Client: The target is a probable nicotinate-nucleotide adenylyltransferase from Actinomycetota, and the binder is a nanobody.

Target sequence: MHIDKNLTRIGIFGGTFDPIHVGHLVAAVNAKAQARLDKVLMVVANVPWQKEGTRALTEATTRYEIVKAAIAGVEGLEASDMEIRRGGQSYTIDTVREVARQYPNSELFLVVGADAAGGLDTWERSETLSEMVSLIIVNRPGTRIDASIKRYWRTDFVEIPALDVSSTDIRARVRDGRPLDFLLSRETIDYIARSGIYRNS

Starting nanobody: EVQLVESGGGVVQPGRSLRLSCAASGFTVSDYDMHWVRQAPGKGLEWIGNIGIDDYTEYNPSLKSLVTISRDDSTNTLYLQMNSLRAEDTAIYYCARETDFMDGSFYWGKGTLVTVSS

What is the site like?

Consultant: It is a pocket lined by the target's Phe13, Thr16, His24 and Val138, beside a helical stretch carrying Thr168, Asp169, Arg171 and Arg175. All structures and binding outcomes here are predicted by a model, not measured. Numbering is sequential along each chain, with no antibody scheme.

Client: What does E98K do? The binder's Glu98, in CDR3, only grazes the target's Asp115 and Thr168.

Consultant: Predicted affinity decreases sharply, and the mutant cannot be placed reliably on the target. Such faint contacts do not explain the loss, though reversing the charge may disturb the loop. The starting design remains the current lead.

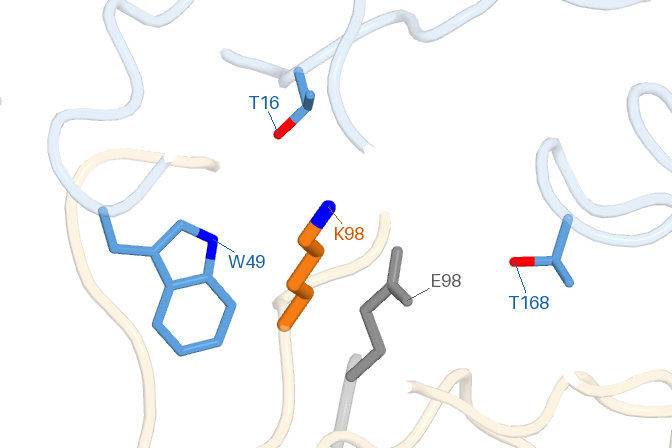
E98K near target Thr16, Trp49 and Thr168, with the old side chain gray, the new one orange and target residues blue. Only one of the repeated predictions is pictured each time, with dashes for its possible hydrogen bonds; the text follows the consensus of the predictions, so the two can differ.

Client: And D54Q? In CDR2, Asp54 forms a salt bridge with target Arg178 and sits near target Asp169.

Consultant: This mutant is predicted to bind more tightly and becomes the current lead. Gln54 rests against Asp169, so relieving repulsion between two acids probably outweighs losing the salt bridge.

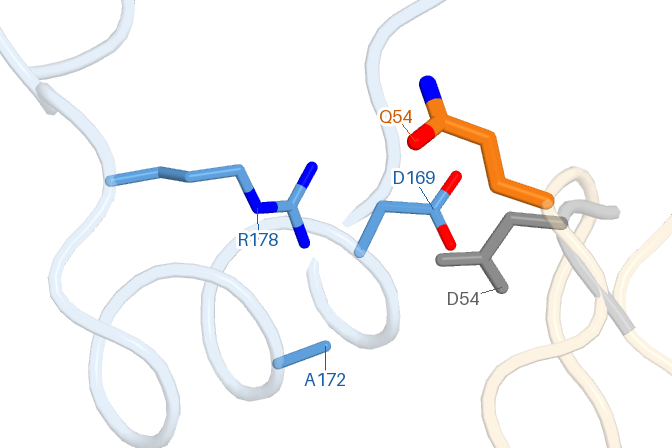
D54Q with target Asp169, Ala172 and Arg178.

Client: What about M102E? Met102 of CDR3 nestles among the target's Phe13, Ala27, Val111, Val112, Gly113 and Val138.

Consultant: Computed binding goes up, and the replacement is kept alongside D54Q. Glu102 takes different partners, hydrogen bonding to target His21, His24 and Ser167 and pairing backbones with Thr16. A polar side chain seems to gain more there than methionine does from the hydrophobic wall.

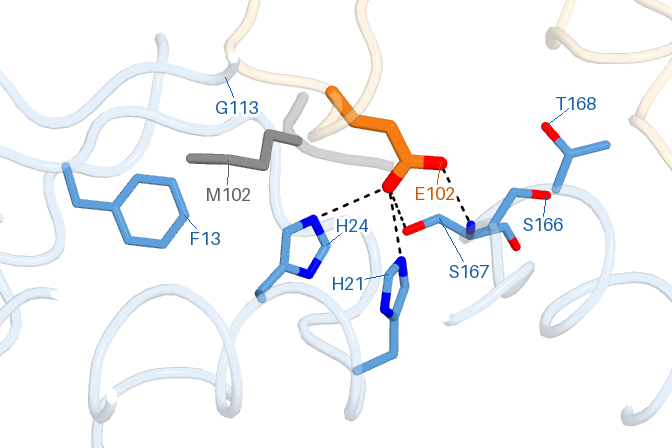
M102E among target Phe13, His21, His24 and Ser167.

Client: Phe106 in CDR3 lies against target Trp49. How does F106D fare?

Consultant: It is expected to be a weaker binder, so Phe106 stays. Asp106 finds no lasting partner, and the binder's framework residues Val37, Leu45 and Trp47 also lose Trp49. The phenyl ring may hold together a hydrophobic cluster around that tryptophan.

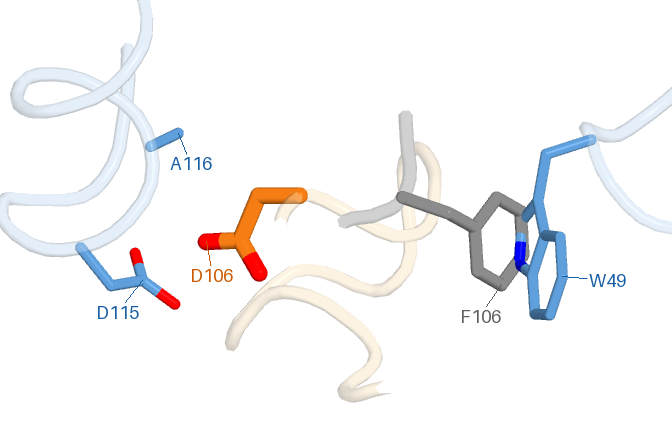
F106D with target Trp49, Asp115 and Ala116.

Client: And F106K, replacing that same ring on Trp49 with a positive charge?

Consultant: Predicted affinity decreases, leaving the current lead unchanged. Lys106 only brushes target Thr54, and the nanobody shifts position. Since both charges do worse, the missing aromatic ring is the likely cause.

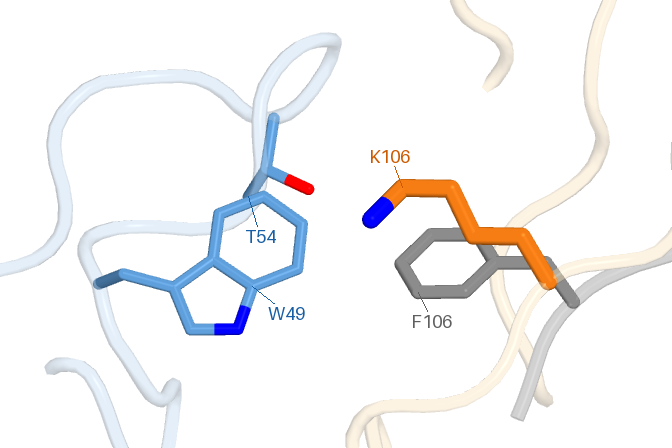
F106K with target Trp49 and Thr54.

Client: What happens with E102Q? Binder Glu102 hydrogen bonds to the target's Thr16, His21, His24 and Ser167.

Consultant: Computed binding is about the same, and the current lead keeps glutamate. Gln102 retains the bonds to Thr16 and Ser167 but not those to the histidines, suggesting that neither those histidine bonds nor the negative charge is essential.

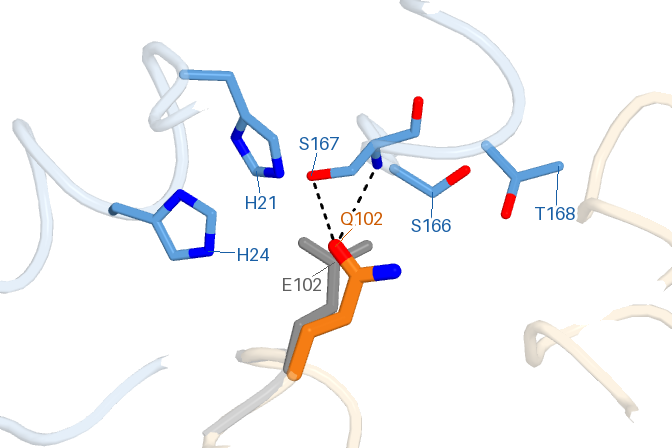
E102Q with target His21, His24, Ser166 and Ser167.

Client: In CDR2, Tyr56 leans on target Ala172 and Arg178 and hydrogen bonds to the arginine. What comes of Y56D?

Consultant: Predicted affinity increases, making this the current lead. Asp56 still touches Ala172 and forms a salt bridge with Arg178, while the backbones of binder Ile53 and Thr57 gain hydrogen bonds to target Asp169 and Arg175, respectively. These gains apparently outweigh placing an acid near the target's Asp169 and Asp176.

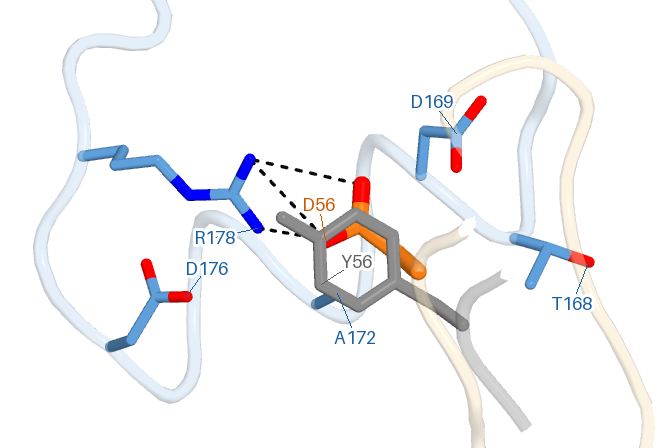
Y56D with target Asp169, Ala172, Asp176 and Arg178.

Client: How about G52L? Gly52 in CDR2 makes only glancing contact with target Ser166, Thr168 and Asp169.

Consultant: The mutant is far inferior by the score and is dropped. No dependable bound arrangement emerges. Glycine has no side chain, so its sparse contacts may conceal a space too tight for leucine, or a backbone shape that other residues adopt poorly.

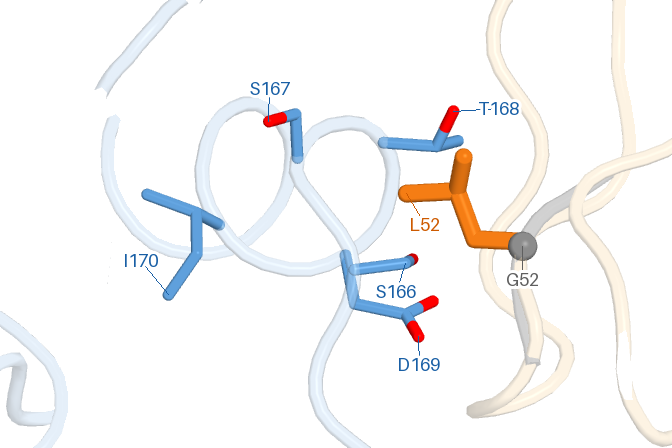
G52L laid onto the earlier design's pose, with target Ser166, Thr168 and Asp169.

Client: Suppose D33Q and D56Y come together. Asp33 in CDR1 hydrogen bonds to target Ser166 and Thr168 near Asp169, and binder Asp56 pairs with target Arg178.

Consultant: The pair is predicted to bind more weakly, so both aspartates stay. Gln33 still hydrogen bonds to Thr168 but merely touches Ser166, and Tyr56 trades the salt bridge for a hydrogen bond. Undoing Y56D could account for the decline, so the effect of D33Q alone is unknown.

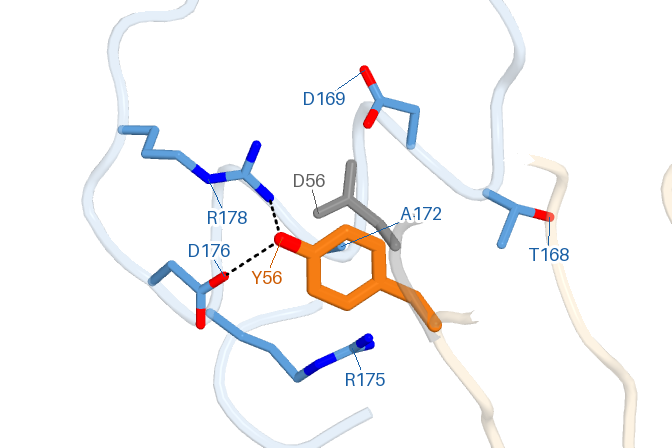
D56Y with target Asp169, Ala172, Asp176 and Arg178.

Client: What does G52K do at the binder glycine that skims target Ser166, Thr168 and Asp169?

Consultant: Computed binding goes down steeply, and the current lead stands. The nanobody moves, leaving Lys52 against target Ser201 and near the similarly charged Arg175, and binder Asp33 loses its bonds to Ser166 and Thr168. The long side chain probably cannot fit the earlier arrangement.

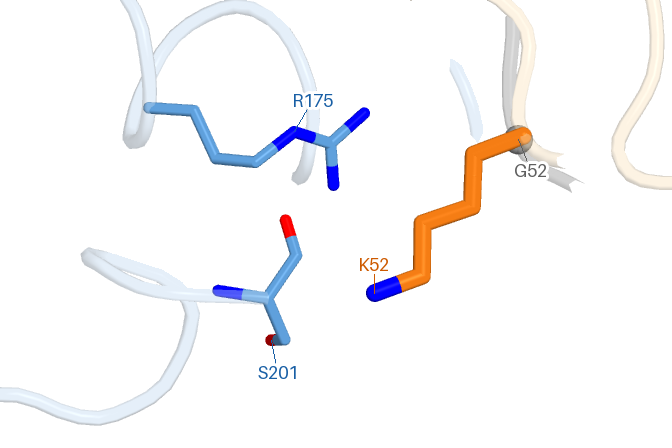
G52K with the old binder laid onto the new pose, showing target Arg175 and Ser201.

Client: And G52D with D55I? Gly52 has those same light contacts, while Asp55, also in CDR2, hardly reaches target Asp169.

Consultant: This is expected to be a much weaker binder, and neither replacement is kept. Asp52 presses on target Thr168 close to the negative Asp169, and Ile55 makes no stable contact. The two effects cannot be separated, but crowding at position 52 would fit all three mutants there.

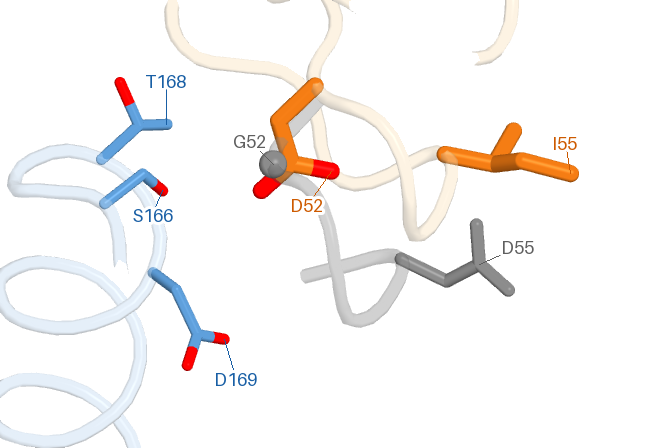
G52D and D55I with target Ser166, Thr168 and Asp169.

Client: What about D56H? Binder Asp56 touches target Asp169 and Ala172 and has its salt bridge to Arg178.

Consultant: It is inferior by the score, so aspartate remains. His56 keeps the packing but offers Arg178 only a hydrogen bond, as tyrosine does. That points to charge pairing as the advantage of Asp56.

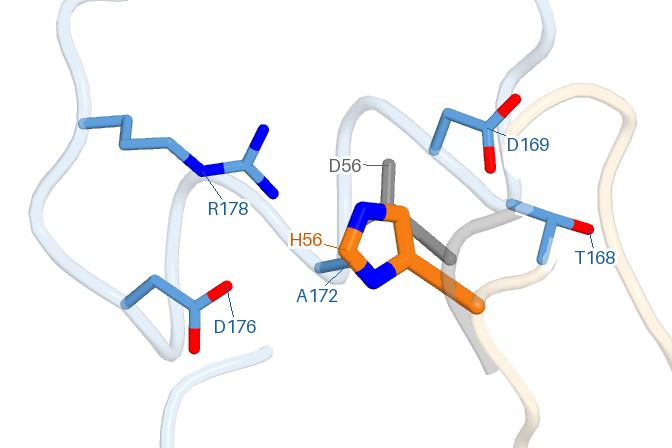
D56H with target Asp169, Ala172, Asp176 and Arg178.

Client: How does E102M do in the current lead, where Glu102 contacts the target's Thr16, His21, His24, Ser166 and Ser167?

Consultant: Predicted affinity decreases, and Glu102 is retained. Met102 settles against target Val112 without any of the hydrogen bonds. Given that glutamine does about as well as glutamate, this position appears to favor a side chain that can hydrogen bond.

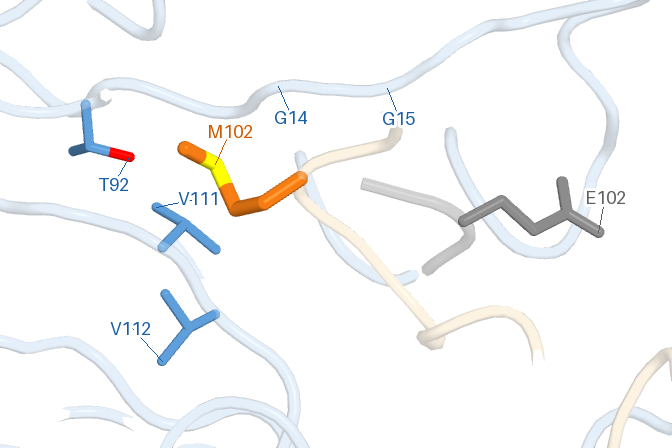
E102M with the old binder laid onto the new pose, showing target Gly14, Gly15, Val111 and Val112.

Client: What of D100L with D103E, both in CDR3? Asp100 forms a salt bridge with target Arg140 and hydrogen bonds with target Asp115, whose charge it shares. Asp103 lightly touches target Gly14, Gly15, Thr16, Ala45 and Ala116.

Consultant: The mutant is expected to be a stronger binder, and both replacements enter the current lead. Leu100 keeps a backbone hydrogen bond to Asp115 and lies along Arg140, while Glu103 has no persistent contact. Removing repulsion with Asp115 may help, even though binder Arg97 loses its salt bridge to that residue, but neither replacement can be credited alone.

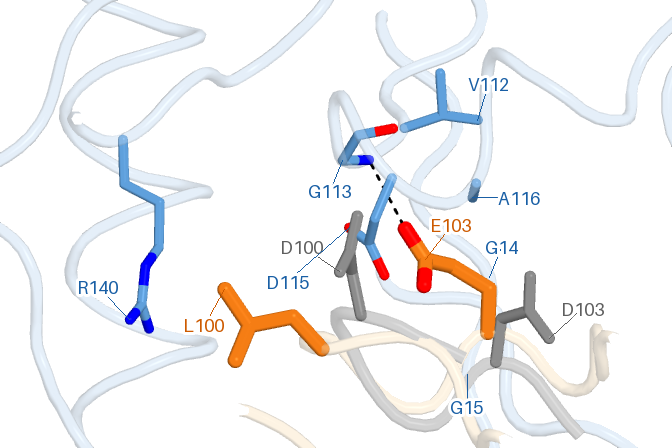
D100L and D103E with target Gly14, Gly15, Asp115, Ala116 and Arg140.

Client: And L100A with Y107R? Binder Leu100 contacts target Asp115 and Arg140, while Tyr107 in CDR3 now has no regular target partner.

Consultant: Computed binding is essentially unchanged, so the current lead stays. Ala100 keeps the backbone bond to Asp115 without the Arg140 packing, and Arg107 finds no steady partner. Leucine's bulk may matter little, unless the two replacements offset each other.

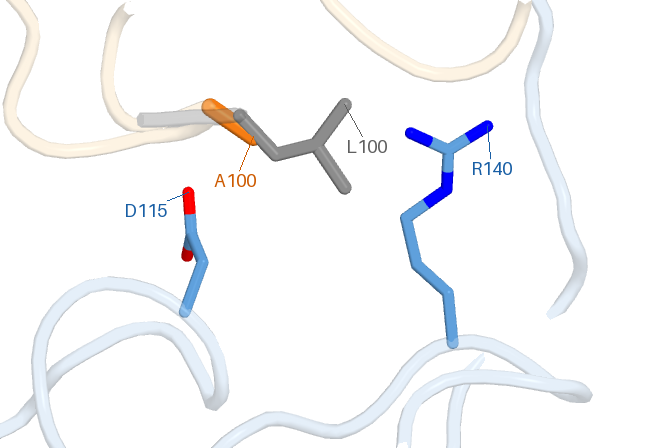
L100A with target Asp115 and Arg140.

Client: Which design comes out best overall?

Consultant: The one carrying D54Q, Y56D, D100L, M102E and D103E. It is predicted to bind far more tightly than the starting nanobody, and its interface is modelled with confidence.

Final sequence: EVQLVESGGGVVQPGRSLRLSCAASGFTVSDYDMHWVRQAPGKGLEWIGNIGIQDDTEYNPSLKSLVTISRDDSTNTLYLQMNSLRAEDTAIYYCARETLFEEGSFYWGKGTLVTVSS

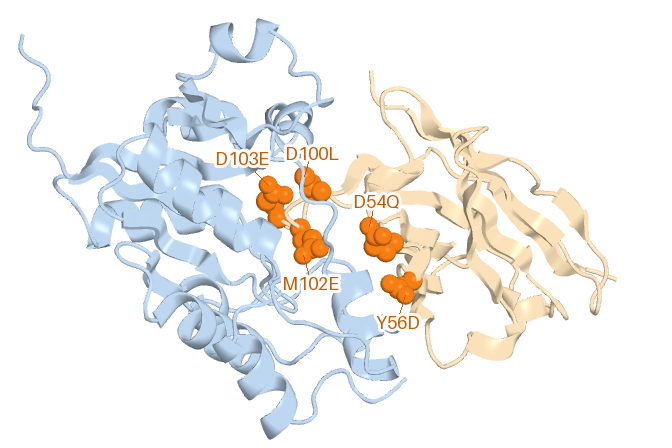
The whole final complex, with the target pale blue, the binder pale orange and side chains that differ from the start as orange spheres.

Client: So what does this target want from a binder?

Consultant: The predictions favor CDR3 in the pocket, with CDR1 and CDR2 along the neighboring helical stretch. Binder Phe101 supplies a hydrophobic ring against target Phe13, Ala27, Val138 and Ile160, and binder Glu58 pairs with target Arg171 and Arg175, although no mutant tests either. Binder Asp33 adds hydrogen bonds to target Ser166 and Thr168.

In the binder's CDR2, they favor glycine at 52, neutral glutamine at 54 beside target Asp169, and aspartate at 56 facing target Arg178. In CDR3, they favor glutamate or glutamine at 102, though only its backbone bond to target Thr16 stands out in the final complex. An uncharged residue at 100 also looks suitable, on the evidence of paired replacements.

The binder changes to avoid, by these predictions, are added bulk at 52, tyrosine or histidine at 56, and methionine at 102. A charge in place of Phe106 is also disfavored where tested, although that ring's contact with target Trp49 no longer features in the final interface.